# Substitutions in a minibinder against an Exo70 family protein

The target is an exocyst subunit Exo70 family protein from Pentapetalae, possibly a single domain of it.

Target sequence: MADLRSIAECTISSGYAKECVSIYKIIRQSIVDEGVYHLGVEKLSSSQLNKMDWEVLESKIKNWLDTVKISMRTLFTGEKILCDHVFASSDSIRESCFTEISKQGATILFSFPEVVAKSKKSPEKIFRVLDIYTAISENWPEIESIFSFESTASVRYQAITSLIRLK

Starting binder: DDDDDDDDRKRVKRIIGRLAKLLKKNASNPKAQKKLLKHFKKLLKRILKKHDDEDNEEFRAVLEKLIAFFDKFEEELEAIN

A model of the two together, with the target as the first chain:
């Protein structure tokens, strides 16, 4: 933590700030995106979801319920703490970096309830859809805190829109 | 030699810019990103050694900080795999 902040501060004063910040964002984004992928979440289309056997879809829903919790508590919270440490001296760089690092992975994570919400309703899905609704509701304080920046507002709206549609 | 220092400062900027593009291309391949960091770090170390006997402490310190910066990211990429 402190070593990265010290290096970033020195490099910014050296004239390579733009380049170093760019590399930091790219590497951290890769790490965050790999984290979401390793937790088993990938972007699905409505067509892919509608073609799934129920057993497969239920397994993906159960995995997503665990993944959203882990992602809020560790992955995205950890990234926000890291950005706060590395760019403690610049609010604008800190916001820009966190947004560029985390927004894509968060968008993928919250795309799953959107696709489920748009899928055909059926009796076997009712309780699992309720589980997704409950998970977003229970994690909402963390979602709001982690993605509090205006530049990440689309993540908050994605989650809220899903709540409305899943009702 | 001031002209040589200016050329190498521009070369460092190009090295870092090129590295950023290649890292983005390999966003889903941490092993490739780690190899890229190692390779580009070697380029910076060659420039650092070229300036080993010069009085330009400021440029040498920047090069050392950049190398440490790349070392830290190699370490982080190793930890996720």
């Amino acid at each position: 933590m402190a070593d990265l902040r010290s290096i970033a501060e020195c490099t910014i004063s050296s004239g390579y700030a733009k380049e170093c910040v760019s590399i930091y964002k790219i590497i951290r984004q890769s790490i965050v995106d790999e984290g979401v992928y390793h937790l088993g979440v990938e972007k699905l289309s409505s067509s892919q979801l509608n073609k799934m056997d129920w057993e497969v879809l239920e397994s993906k829903i159960k995995n997503w319920l665990d993944t959203v919790k882990i992602s809020m508590r560790t992955l995205f919270t950890g990234e926000k703490i890291l950005c706060d440490h590395v760019f403690a001296s610049s609010d604008s760089i800190r916001e820009s970096c966190f947004t560029e690092i985390s927004k894509q992975g968060a968008t993928i994570l919250f795309s799953f309830p959107e696709v489920v919400a748009k899928s055909k309703k059926s009796p076997e899905k009712i309780f699992r859809v309720l589980d997704i609704y409950t998970a977003i509701s229970e994690n909402w304080p963390e979602i709001e805190s982690i993605f509090s920046f205006e530049s990440t507002a689309s993540v908050r709206y994605q989650a809220i829109t899903s709540l409305i549609r899943l009702k | 030699d001031d002209d040589d220092d200016d050329d190498d400062r521009k070369r460092v900027k190009r090295i870092i810019g090129r590295l950023a593009k290649l890292l983005k291309k390999n966003a889903s391949n941490p092993k490739a990103q780690k190899k890229l960091l190692k390779h580009f770090k070697k380029l910076l170390k060659r420039i650092l050694k070229k300036h080993d006997d010069e009085d330009n402490e400021e440029f040498r310190a920047v090069l050392e900080k950049l190398i440490a910066f790349f070392d830290k990211f190699e370490e982080e990429l190793e930890a996720i795999n």

All structures here are computed, and every binding outcome is inferred from them rather than measured.

## K65L and F73R

Both positions are on binder helix 3, where K65 touches target C10 and F73 lies against target I23, Y24 and I27. The mutant is expected to be a much weaker binder than the starting design.

The pose shifts, with L65 meeting target I7, A8 and C20, R73 meeting target I27 and I31, and helix 1 losing contacts with target Y16. A charged arginine on a hydrophobic patch is a plausible cause, though the substitutions are not separated here.

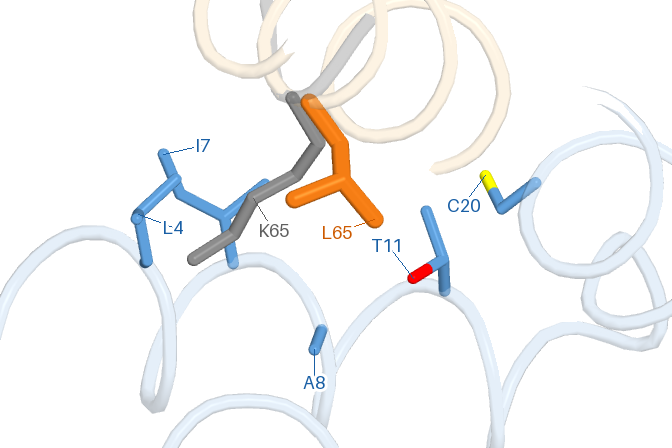
K65L near target I7, A8 and C20, with the old binder laid onto the new pose, the old side chain gray, the new one orange and target residues blue. Throughout, dashed lines are the polar contacts of just the one model drawn; the discussion ignores those that don't recur across predictions.

## K24G and L77E

K24 on binder helix 1 rests against target I26, and L77 on helix 3 against target I27. Predicted affinity decreases sharply, so the starting design remains the current lead.

Both contacts nearly vanish. Glycine has no side chain and tends to destabilize helices, while glutamate is a poor partner for isoleucine, so either could contribute.

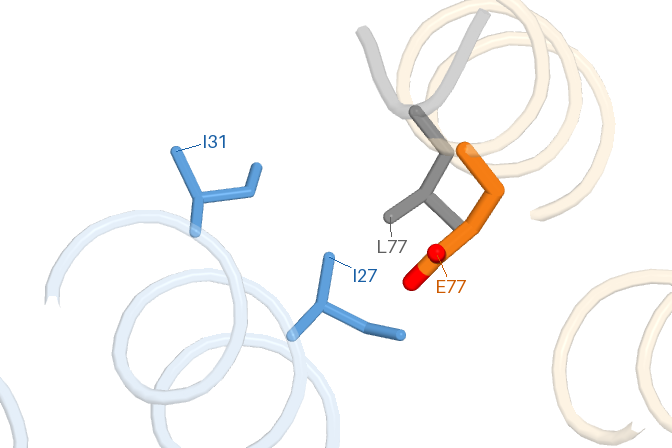
L77E beside target I27 and I31.

## L19K and K72Q

Binder L19, on helix 1, contacts target I23, while K72, on helix 3, contacts target L4. This mutant is inferior to the current lead by the score.

Q72 still reaches target L4, but K19 finds no lasting partner, and binder I16 and L66 lose target Y16. Trading a hydrophobic contact for a charge at position 19 seems the likelier cost.

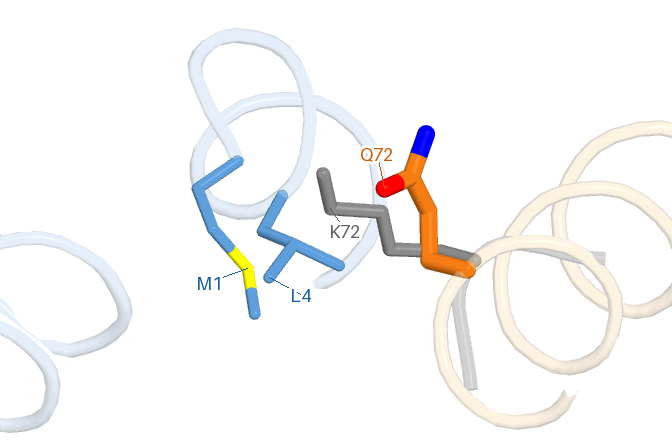
K72Q with target M1 and L4.

## L23I and F73Y

On helix 1, binder L23 touches target I23 and I27, which binder F73 also covers along with target Y24. Together the substitutions are predicted to impair binding.

The new isoleucine meets target I26 and I27, and the tyrosine keeps target Y24 and I27. Both let go of target I23, as does binder I16. Branching near the backbone or the added hydroxyl may disturb this nonpolar cluster.

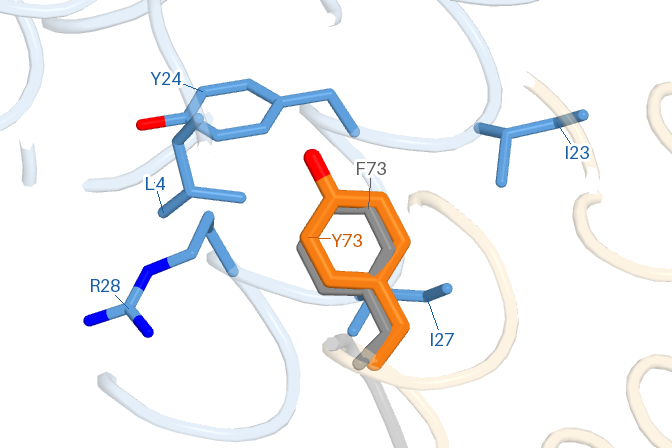
F73Y among target I23, Y24, I27 and R28.

## V12F and S28H

V12 on binder helix 1 sits against target Y16, and loop residue S28 only grazes target E34. The result is expected to be a weaker binder.

F12 keeps that tyrosine contact and H28 stays marginal. Binder F59 now reaches target Y16, but binder I16 loses it and the backbone hydrogen bond from binder R9 disappears. The rigid phenyl ring may crowd this site.

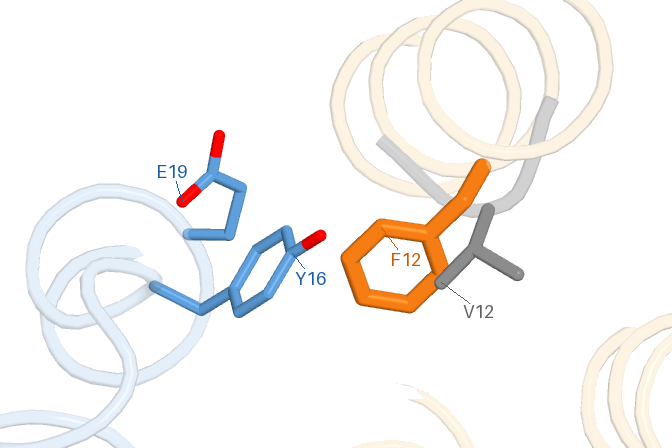
V12F next to target Y16 and E19.

## F70Y

Binder F70, on helix 3, leans on target I23. This single substitution is predicted to impair binding severely.

Y70 hardly reaches that isoleucine, binder I16 and L66 lose target Y16, and binder V62 loses target S14. Since only a hydroxyl is added, the site probably lacks room or a hydrogen-bond partner for it.

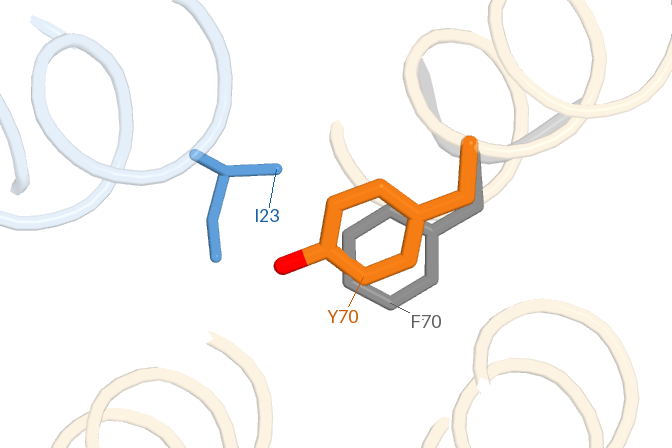
F70Y beside target I23.

## F73L

The ring of binder F73 spans target I23, Y24 and I27. With leucine there, predicted affinity increases, and this mutant becomes the current lead.

L73 retains only target I27, while neighboring binder K72 gains a salt bridge to target D3 and contact with target I7. A smaller hydrophobic side chain may let helix 3 settle more comfortably, even though it touches less of the target itself.

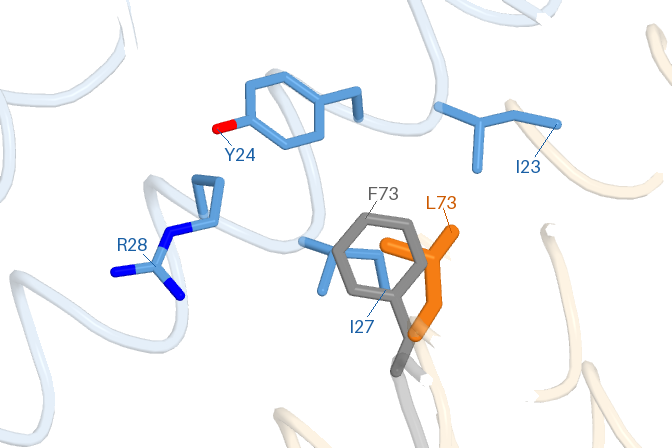
F73L with target I23, Y24, I27 and R28.

## K24Y and L66Y

In the current lead, which carries F73L, binder K24 touches target I26, and L66 on helix 3 touches target C10 and Y16. By the score, the mutant is far inferior.

Y24 of the binder scarcely reaches target I26. Y66 hydrogen-bonds to target S14 and contacts target Y16 and C20, but binder V12 and I16 lose target Y16, and binder K13 loses its salt bridge to target E19. The larger ring at 66 may be displacing helix 1.

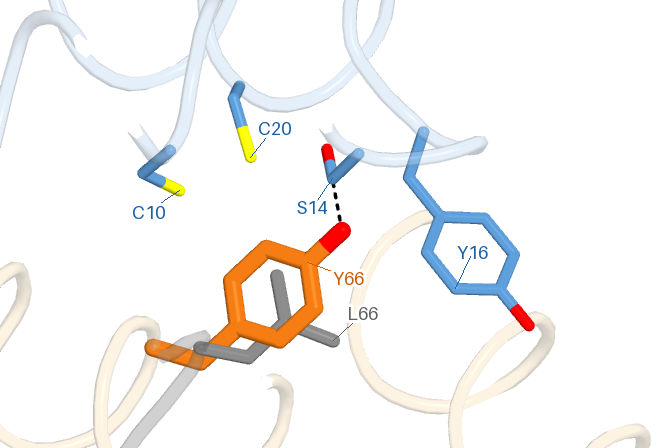
L66Y among target C10, S14, Y16 and C20.

## L66I and L77S

Binder L66 lies against target C10 and Y16, and L77 against target I27 and I31. A large decrease in predicted affinity follows.

I66 trades target C10 for C20, S77 merely brushes target I31, and binder F69 loses target C10 and I23. Both mutants with a polar residue at 77 fare badly, suggesting a need for hydrophobic bulk, although each carries another substitution.

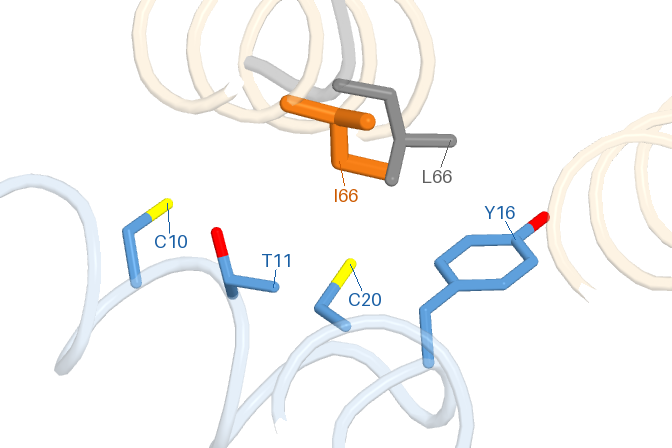
L66I near target C10, T11, Y16 and C20.

## K24Q

Binder K24 runs alongside target I26. Predicted affinity is essentially unchanged, and the current lead keeps its lysine.

Q24 makes the same contact. The methylene groups common to both side chains probably matter more here than the charge.

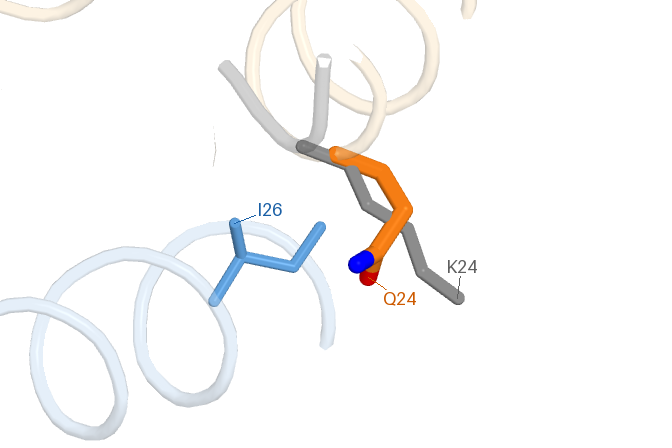
K24Q beside target I26.

## K13Q and F69Q

K13 on binder helix 1 touches target Y16 and forms a salt bridge with target E19. F69 on helix 3 contacts target I7, C10, C20, I23 and Y24. This mutant is expected to be a weaker binder.

Q13 keeps the tyrosine contact but offers target E19 a neutral hydrogen bond. Q69 retains only target I7, and binder K72 loses its salt bridge to target D3. Lost charge pairing and lost aromatic packing could both matter.

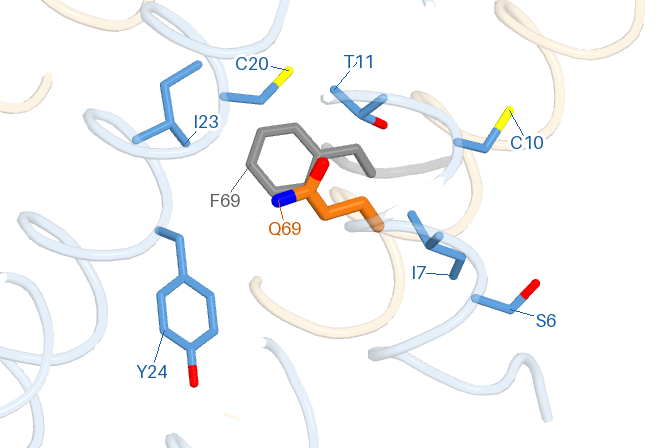
F69Q with target I7, C10, C20, I23 and Y24.

## I16F and L73W

Binder I16, on helix 1, contacts target Y16 and E19, and L73 contacts target I27. The pair is predicted to impair binding greatly.

F16 now meets target E19, C20 and I23, while W73 spreads over target L4, Y24, I27 and R28. The salt bridge between binder K13 and target E19 breaks. The larger rings touch more of the target, but may keep the helices from seating well.

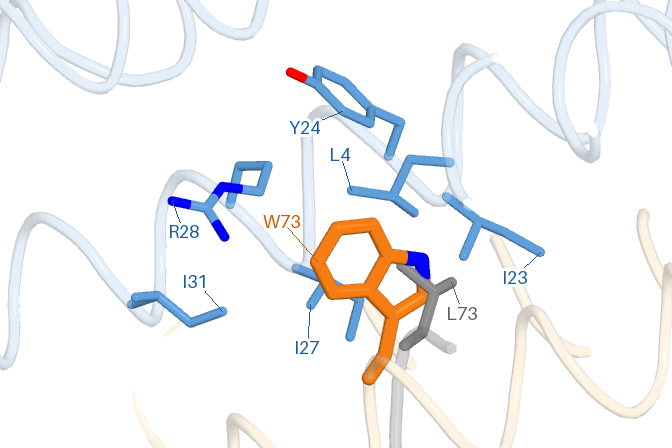
L73W among target L4, Y24, I27 and R28.

## A27V

Binder loop residue A27 makes a backbone hydrogen bond to target S30. The mutant is level with the current lead by the score and is not kept.

V27 preserves the bond and adds contact with target Q29, while binder F69 loses target I23. An interaction made through the backbone plausibly tolerates a modest side-chain change.

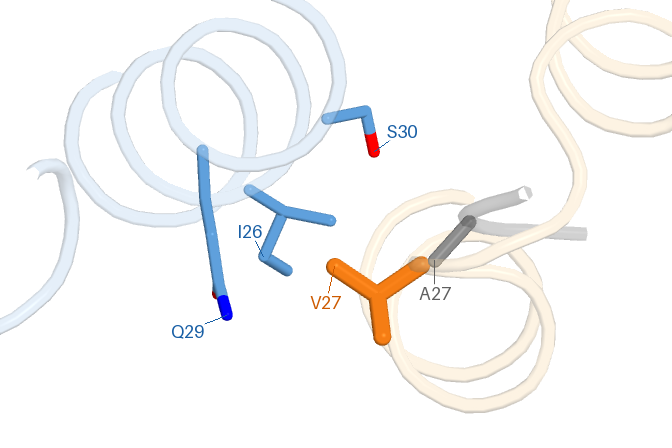
A27V near target I26, Q29 and S30.

## R18K and A68K

R18 on binder helix 1 has no consistent target partner, and A68 on helix 3 only skims target S6. Binding is predicted to stay about the same, and neither substitution is carried forward.

The lysines engage the target no more than the old residues do, so both positions appear peripheral.

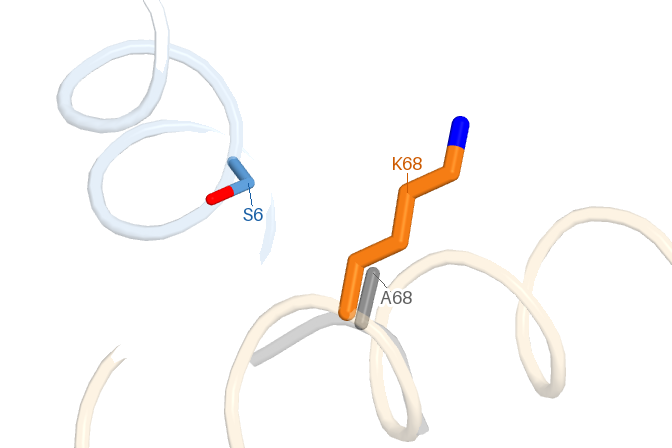
A68K beside target S6.

## L37F and K65L

L37 on binder helix 2 is just within reach of target I27, and K65 lightly brushes target E9, C10 and S13. Predicted affinity hardly moves, so the current lead stands.

F37 contacts target I23 and I27, and L65 contacts target E9, C10 and S14. These gains may be offset as binder Q33 loses target I27 and binder L77 loses target I31. That K65L is tolerated here also hints that F73R is the main problem in their earlier pairing.

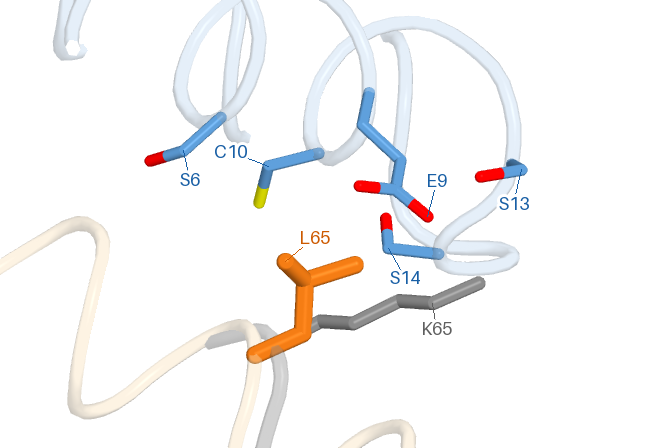
K65L with target E9, C10, S13 and S14.

## R9K and V12M

On binder helix 1, R9 makes a backbone hydrogen bond to target Y16, and V12 rests against the same tyrosine. The mutant is expected to bind about as well as the current lead and is not adopted.

M12 keeps its contact, K9 loses the hydrogen bond, and binder V62 loses target S14. The contacts do not explain why these losses cost so little.

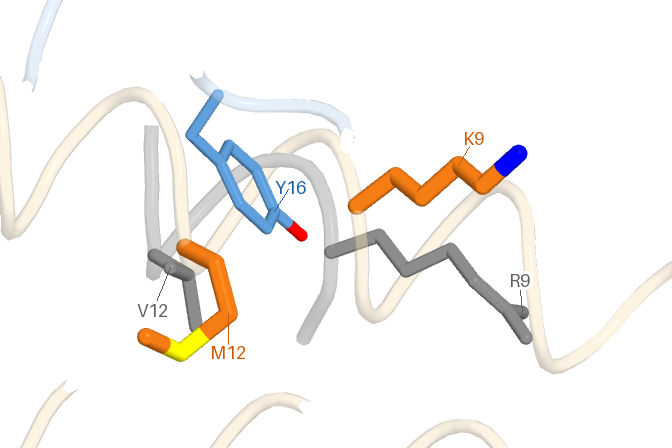
V12M and R9K around target Y16.

## P30L and I80A

In the current lead, P30 on helix 2 has no stable target contact, while I80 on helix 3 touches target I31 and E34. The substitutions are predicted to improve binding, and both are kept.

L30 now lies against target S30 and E34, and A80 retains target I31. Leucine may add useful packing at this edge, with the smaller alanine making room, but neither substitution is tested alone.

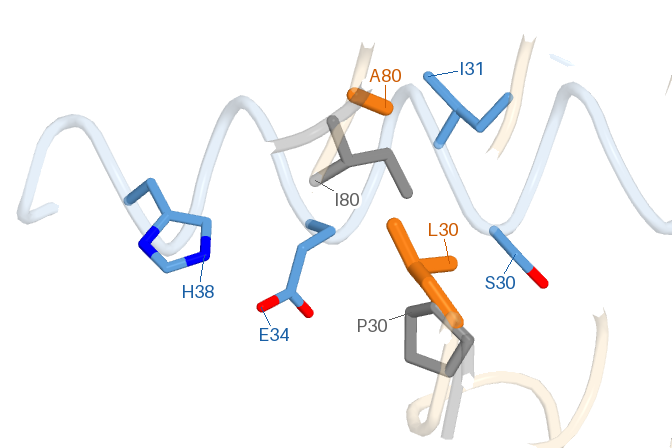
I80A and P30L near target S30, I31, E34 and H38.

## The design with P30L, F73L and I80A

The best design overall carries P30L, F73L and I80A. It is far superior to the starting design by the score, and its interface is predicted with confidence.

Final binder: DDDDDDDDRKRVKRIIGRLAKLLKKNASNLKAQKKLLKHFKKLLKRILKKHDDEDNEEFRAVLEKLIAFFDKLEEELEAAN

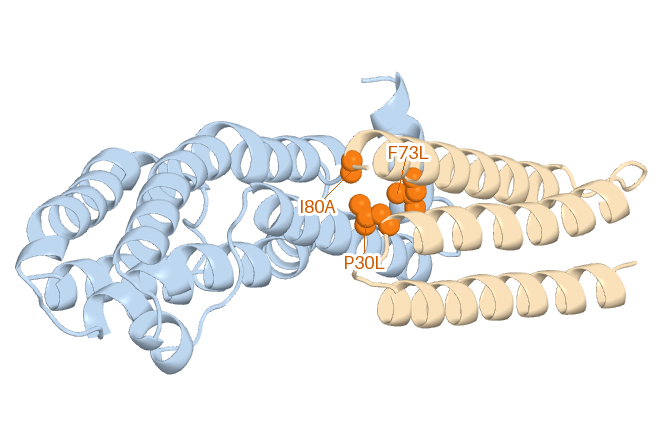
The whole final complex, with the target pale blue, the binder pale orange and side chains that differ from the start as orange spheres.

## What the predictions favor against this target

The predictions favor hydrophobic side chains along target I23, I27 and I31, supplied by binder L19, L23, L37, L73, L77 and A80. Single substitutions give the firmest lessons: leucine is preferred to phenylalanine at binder position 73, and phenylalanine is strongly preferred to tyrosine at 70.

Around target Y16, the favored arrangement is medium-sized aliphatic residues at binder positions 12, 16, 62 and 66, with binder F69 nearby covering target I7 and C20. Polar contacts flank this core. Binder K13 pairs with target E19, binder E76 pairs with target R28, and binder Q33 and the backbone at 27 hydrogen-bond to target S30, though positions 33 and 76 are never varied. Near target E34, leucine at binder position 30 with alanine at 80 is favored. Binder positions 18 and 68 tolerate lysine, 24 tolerates glutamine and 27 tolerates valine.

The double mutants suggest, less firmly, avoiding polar or charged residues at binder positions 19, 69, 73 and 77, and large aromatic rings at 12, 16, 66 and 73. Extra contacts from a bulky side chain tend not to pay in these predictions when the packing around target Y16 or the salt bridge to target E19 is lost.